Tuning a minibinder against a Bacteroidota four-helix bundle protein

The target is a four-helix bundle protein from a Bacteroidota bacterium, or possibly one domain of it. The binding site combines its N-terminal stretch and first helix, a loop in the middle of the chain with the helices on either side, and its C-terminal helix. The binder is a 63-residue minibinder with two helices.

Target sequence: MAKIENEFVKVFKKRTKKFAIETLKLCDELPYNQNSTRIISNQLGRSASSVAANYRAACVSRSDREFVSKVSISIEEGDESCFWLEVLDEGDFYADKGKIKSLLDEADQITRVISRSRQTMWKKLNLKP

Starting binder: DESEEEKEREERDFILALELVEFLMEELEKSGGSASSKEKIKILREKYKEIQKEFEEFLKRNR

Predicted starting complex, target first:
């Protein structure tokens, strides 16, 4: 029988992976023959994938310090994902504004959850910037 | 020591689960308090207390 705390961590890992997949699907719809959308597709696809990959790596960290290191990367990539989604929206590079806003909200929520987790581990480690 | 690493990881998992549940409750409260949202918040509060109890037992076992 799975422990209750493991189930919630597993659910959140799955949520980050879903975010990466849906974002990559959006990136595949962007024209590759334009400099602007080519840059956005490459950068957003990379950053969204990195959110999920680094959070997954953090979950198997051997120490709280390693966890903080890995989630710090996920947070940076989550913020970058928000940036590129904002660029898509404000630059009118993609017609489905609802999909952009949905992914932007999801990126923001994922980043905020991970940031709170990092803050808690920082306090536990007595780390200060 | 792998035993200490496992304990540290388990403690971390408890903390992460509690923060996720708390975040989910906060998000539902922002969504305006529909009857469906209030029922979900109630379920999440029960889960929060369950995780807290398990965490307290974990800490006792490892002290």
């Amino acid at each position: 029988m799975a422990k209750i705390e493991n189930e919630f961590v597993k659910v959140f890992k799955k949520r980050t992976k879903k975010f990466a997949i849906e974002t990559l699907k959006l990136c595949d719809e962007l024209p590759y023959n334009q400099n602007s959308t080519r840059i956005i597709s490459n950068q957003l696809g990379r950053s969204a994938s990195s959110v999920a990959a680094n959070y997954r790596a953090a979950c198997v960290s051997r120490s709280d310090r390693e966890f903080v290191s890995k989630v710090s990367i996920s947070i940076e990539e989550g913020d970058e994902s928000c940036f590129w989604l904002e660029v898509l929206d404000e630059g009118d590079f993609y017609a489905d504004k609802g999909k952009i806003k949905s992914l932007l909200d999801e990126a923001d929520q994922i980043t905020r959850v991970i940031s709170r987790s990092r803050q808690t581990m920082w306090k536990k480690l007595n780390l200060k910037p | 020591d792998e035993s200490e690493e496992e304990k540290e990881r388990e403690e971390r998992d408890f903390i992460l689960a509690l923060e996720l549940v708390e975040f989910l409750m906060e998000e539902l409260e922002k969504s305006g308090g529909s009857a469906s949202s209030k029922e979900k918040i109630k379920i999440l509060r029960e889960k929060y207390k369950e995780i807290q109890k398990e965490f307290e037992e974990f800490l006792k076992r490892n002290r």

All structures and outcomes here are computed predictions, with no experimental check. Every mutation is in the binder, and each mutant is compared with the template, meaning the best design so far.

F23L changes a first-helix residue that lies against the target's Gln109, Val113 and Arg116. Predicted binding is essentially unchanged, so the template stays. Leucine keeps Val113 and Arg116 while letting go of Gln109, which suggests the aromatic ring is dispensable.

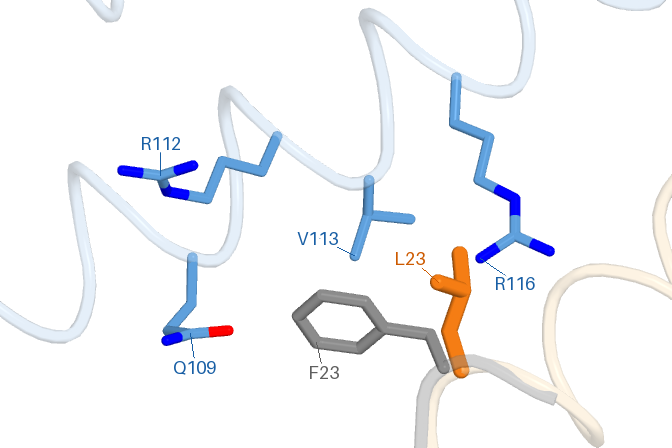
F23L near the target's Gln109, Val113 and Arg116, with the old side chain gray, the new one orange and target residues blue. Only one of the repeated predictions is pictured each time, with dashes for its possible hydrogen bonds; the text goes by what most predictions agree on, which may be fewer bonds.

A17N replaces a first-helix alanine that touches the target's Glu5. It is predicted to be helpful, and this mutant becomes the template. Asn17 sits against the target's Asn6 and Phe8 and hydrogen bonds to the backbone of Phe8 and Val9. A short amide is well suited to pairing with exposed backbone at the start of a helix, which probably explains the gain.

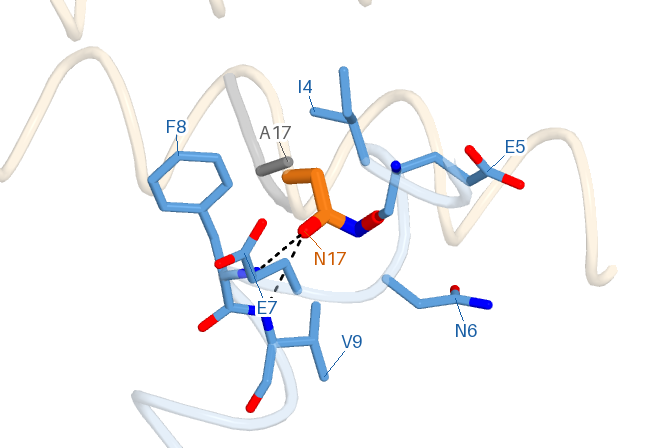
A17N with target residues Ile4 through Val9.

E19K reverses the charge of a first-helix residue that hydrogen bonds to the target's Ser117 and Thr120. Predicted binding is reduced, and the mutation is dropped. Lysine still touches Thr120 but makes neither bond. These hydroxyls likely prefer an acceptor, and a positive charge may sit poorly near the target's Arg116.

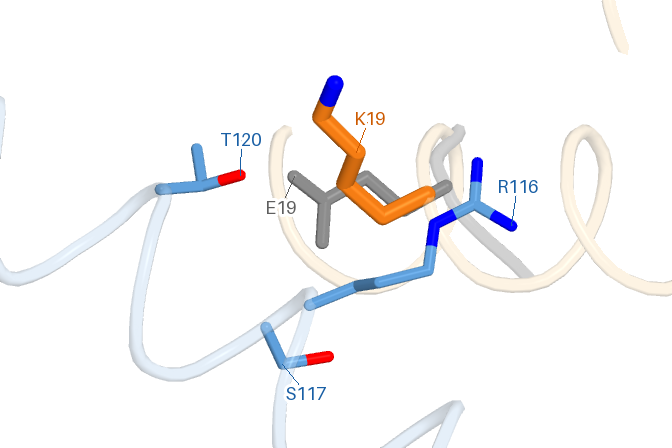
E19K beside the target's Arg116, Ser117 and Thr120.

E19A with L20A shortens that same glutamate and the neighboring leucine, which nestles against the target's Phe8, Val9 and Phe12. The pair is expected to reduce affinity sharply. Ala19 only grazes the target's Val113 and Ser117, and Ala20 keeps just Phe8. Hydrogen bonds and hydrophobic packing disappear together, so either loss could be responsible.

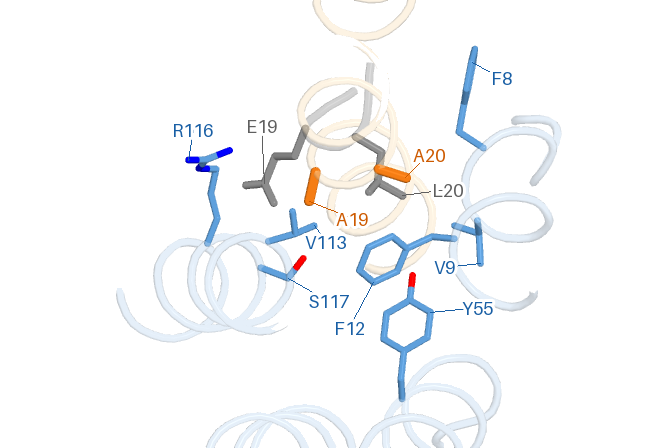
E19A and L20A with the target's Phe8, Val9, Phe12, Val113 and Ser117.

E27Y, farther along the first helix, replaces a glutamate that forms a salt bridge with the target's Arg15. The swap is predicted to be harmless but brings no gain, so it is not kept. Tyrosine rests on the target's Gln109 instead. Either the salt bridge is worth little or the new packing offsets it.

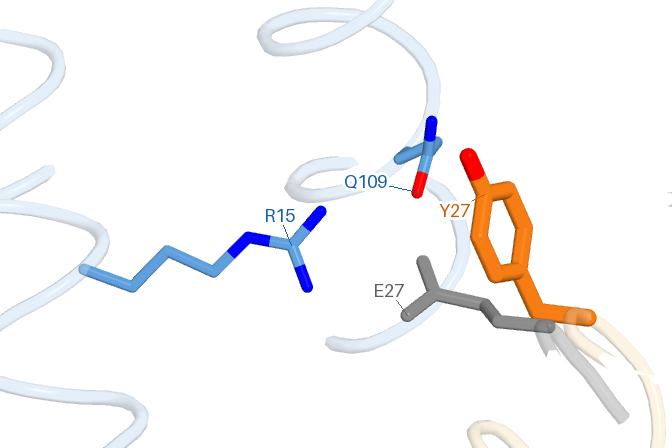
E27Y with the target's Arg15 and Gln109.

R12Y alters a first-helix arginine that hydrogen bonds to the backbone of the target's Ser61, pairs with Asp64, and lies along Phe67 and Met121. This mutant scores far below the template, and no reliable bound arrangement emerges. Arginine offers a flexible, partly greasy stem with a charged, hydrogen-bonding tip, and a rigid neutral ring presumably cannot do both jobs.

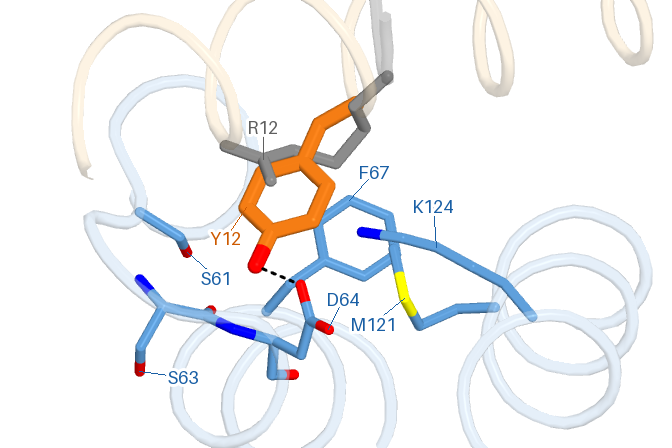
R12Y among the target's Ser61, Asp64, Phe67 and Met121.

R9V with L20A changes a first-helix arginine bonded to the backbone of the target's Cys59, plus the leucine on the target's Phe8, Val9 and Phe12. Together they are predicted to diminish binding greatly. The new valine touches the target's Arg62 without making the backbone bond, Ala20 again reaches only Phe8, and the binder's Arg12 loses its salt bridge. Both mutants containing L20A suggest that the leucine matters, though neither isolates it.

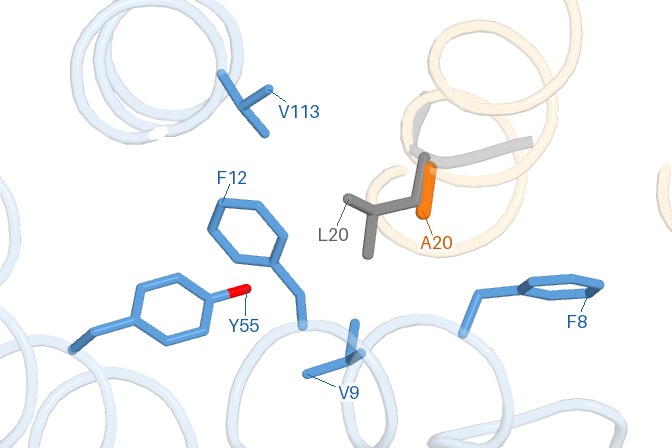
L20A facing the target's Phe8, Val9 and Phe12.

R9I with N17A replaces the arginine at the target's Cys59 and the asparagine at the backbone of its Phe8 and Val9. Predicted binding is reduced. Ile9 just brushes the target's Ser61 and Arg62, while Ala17 returns to its Glu5. Undoing A17N could account for the decline alone, so this says little about position 9.

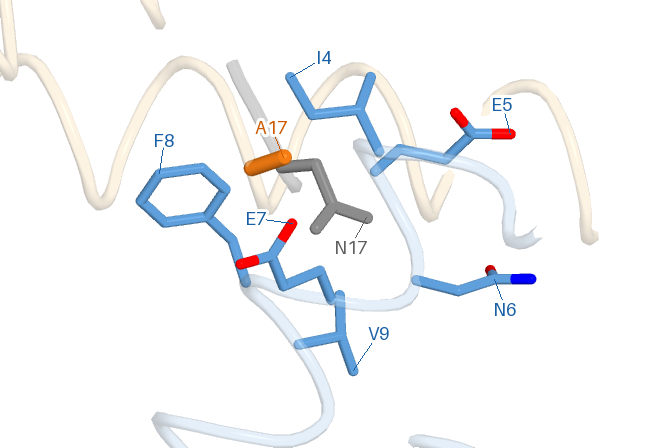
N17A alongside target residues Ile4 through Val9.

I15V removes one carbon from a first-helix residue resting on the target's Met121 and Lys124. It is predicted to be harmful. Valine touches Thr120 and Met121 but no longer Lys124, so the extra reach of isoleucine seems useful against the target's C-terminal helix.

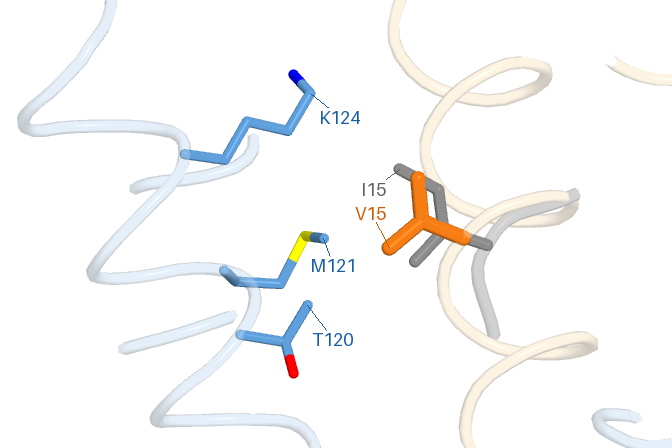
I15V against the target's Thr120, Met121 and Lys124.

N17R puts a long, charged side chain in place of the amide bonded to the backbone of the target's Phe8 and Val9. Affinity is expected to fall steeply. Arginine contacts and hydrogen bonds to the target's Asn6 but misses both backbone partners. Polarity alone appears insufficient here, with length and geometry likely deciding the fit.

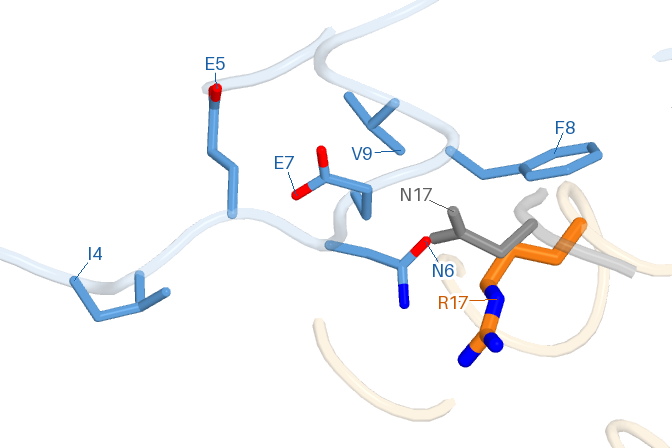
N17R with the target's Asn6, Phe8 and Val9.

R12F with E54Q changes the arginine at the target's Ser61, Asp64, Phe67 and Met121, along with a second-helix glutamate that skims its Met1 and Ala2. The combination is predicted to be very harmful, leaving no trustworthy model of the complex. Given R12Y, position 12 is the likelier cause, and E54Q cannot be judged separately.

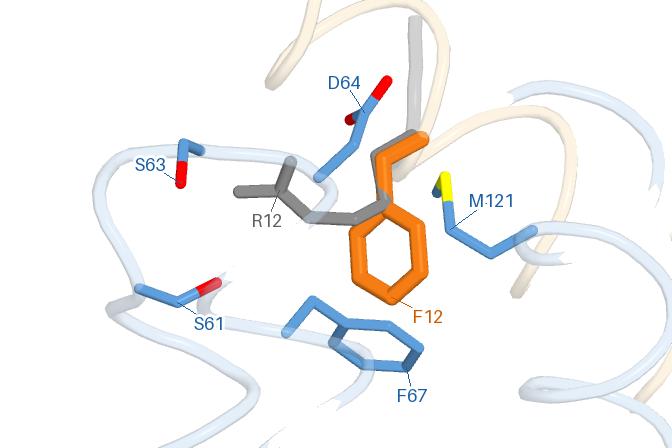
R12F near the target's Ser61, Asp64, Phe67 and Met121.

E8W with K47L introduces two hydrophobic residues. The binder's Glu8, on the first helix, touches the target's Ser63 and Asp64 and bonds to the Asp64 backbone, despite their like charges. Its Lys47, on the second helix, lies on the target's Phe8. Predicted binding is greatly reduced, and the binder's placement becomes uncertain. Tryptophan may crowd the loop, but there are no dependable contacts to show which mutation is responsible.

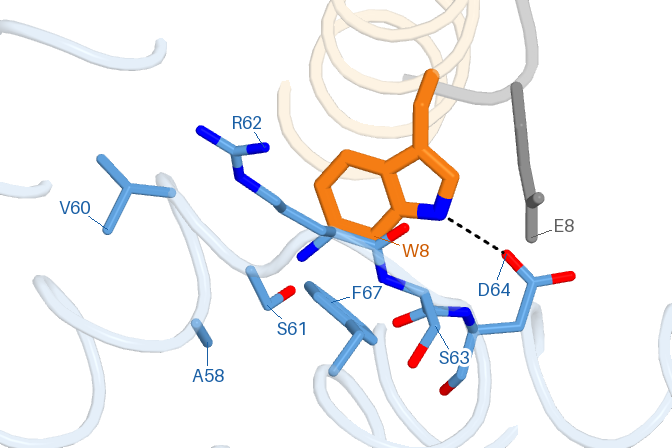
E8W beside the target's Ser61, Arg62, Ser63 and Asp64.

R12F with N17A replaces both the arginine paired with the target's Asp64 and the asparagine bonded to its Phe8 and Val9 backbone. The mutant scores well below the template, again without a credible docking. That fits the earlier results at both positions, since it probably removes an anchor from each of two parts of the site.

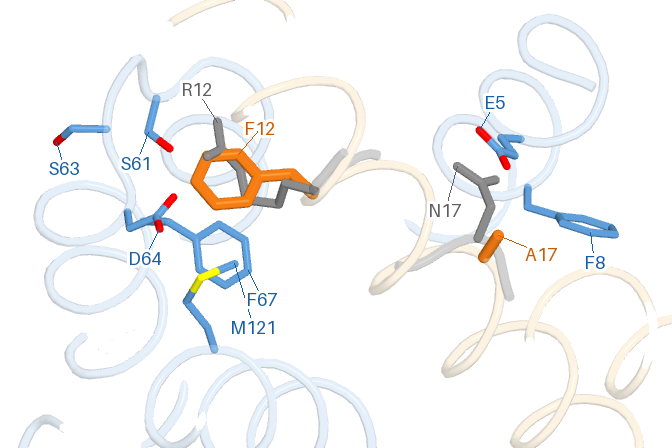
R12F and N17A with the target's Glu5, Phe8, Ser61, Asp64 and Phe67.

I51Q makes a second-helix residue polar where it covers the target's Ile4 and Phe8. It is predicted to diminish binding severely, and the complex cannot be modelled with confidence. An amide is probably a poor partner for these greasy side chains, although an effect on the binder's own helix packing is also possible.

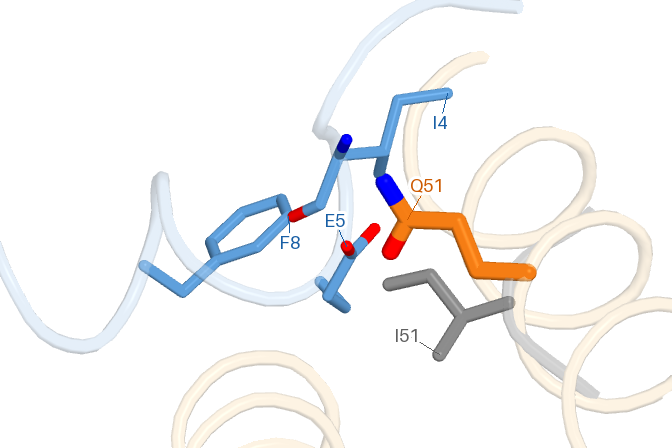
I51Q overlaid on the template's pose, with the target's Ile4, Glu5 and Phe8.

E5L with F23V changes a glutamate early in the first helix that scarcely reaches the target's Arg62, and the phenylalanine now touching only its Val113. The pair is predicted to boost binding substantially and becomes the new template. Leu5 makes only glancing contact with the target's Arg62 and Ser63, while Val23 meets Val113 and Arg116. Elsewhere, the binder's Asp13 gains a hydrogen bond to the target's Asn6, and its Asn17 picks up Ile4. The helix may seat better, but these modest changes do not clearly explain so large a gain, and neither mutation can take the credit alone.

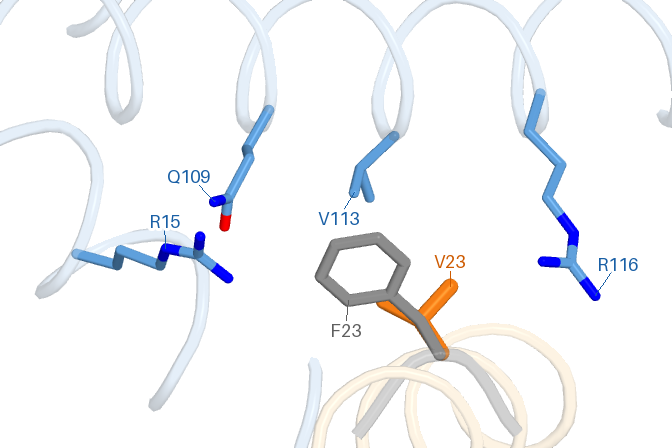
F23V near the target's Arg15, Gln109, Val113 and Arg116.

E8L with L16V alters the glutamate that bonds to the target's Asp64 backbone and now also pairs with its Lys128, plus a first-helix leucine on its Phe67. This is expected to reduce affinity, so the template stands. Leu8 loses both polar interactions, and Val16 gives up Phe67, with each making only faint contacts. Either lost set of interactions could be the reason.

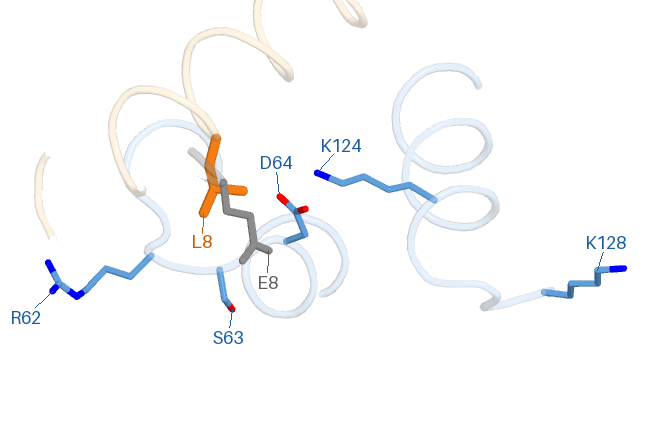
E8L with the target's Ser63, Asp64, Lys124 and Lys128.

E19A, this time by itself, trims the glutamate that lies against the target's Arg116 and hydrogen bonds to Ser117 and Thr120. It is predicted to be strongly harmful. Alanine keeps only Arg116, the binder shifts, and its Glu8 and Arg9 lose their bonds to the target's backbone. Together with E19K, this suggests that the carboxylate helps hold the whole helix in position.

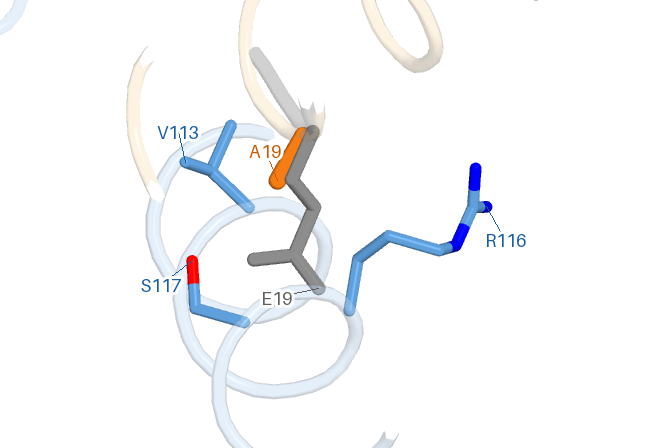
E19A with the previous binder overlaid on the new pose, beside the target's Val113, Arg116 and Ser117.

The best design overall carries E5L, A17N and F23V. It scores far above the starting binder, and its interface is predicted with confidence.

Final binder: DESELEKEREERDFILNLELVEVLMEELEKSGGSASSKEKIKILREKYKEIQKEFEEFLKRNR

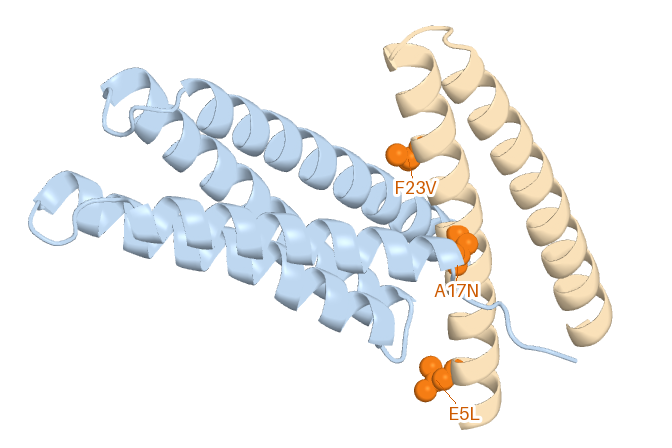
The whole final complex, with the target pale blue, the binder pale orange and side chains that differ from the start as orange spheres.

For this target, the predictions favor a binder with three well-placed polar anchors on its first helix. These are Arg12 at the target's Ser61 and Asp64, Asn17 at the backbone of its Glu7 to Val9, and Glu19 at its Ser117 and Thr120. They also favor hydrophobic support, with Ile15 on the target's Met121 and Ile51 on its Phe8. The binder's Leu20, Leu16, Glu8 and Arg9 look worth keeping, though they were only changed in pairs. Positions 23 and 27 are more forgiving, and Leu5 with Val23 is favored as a combination. The changes to avoid, according to the predictions, are aromatic rings at 12, alanine or arginine at 17, alanine or lysine at 19, shortening 15 to valine, and a polar glutamine at 51.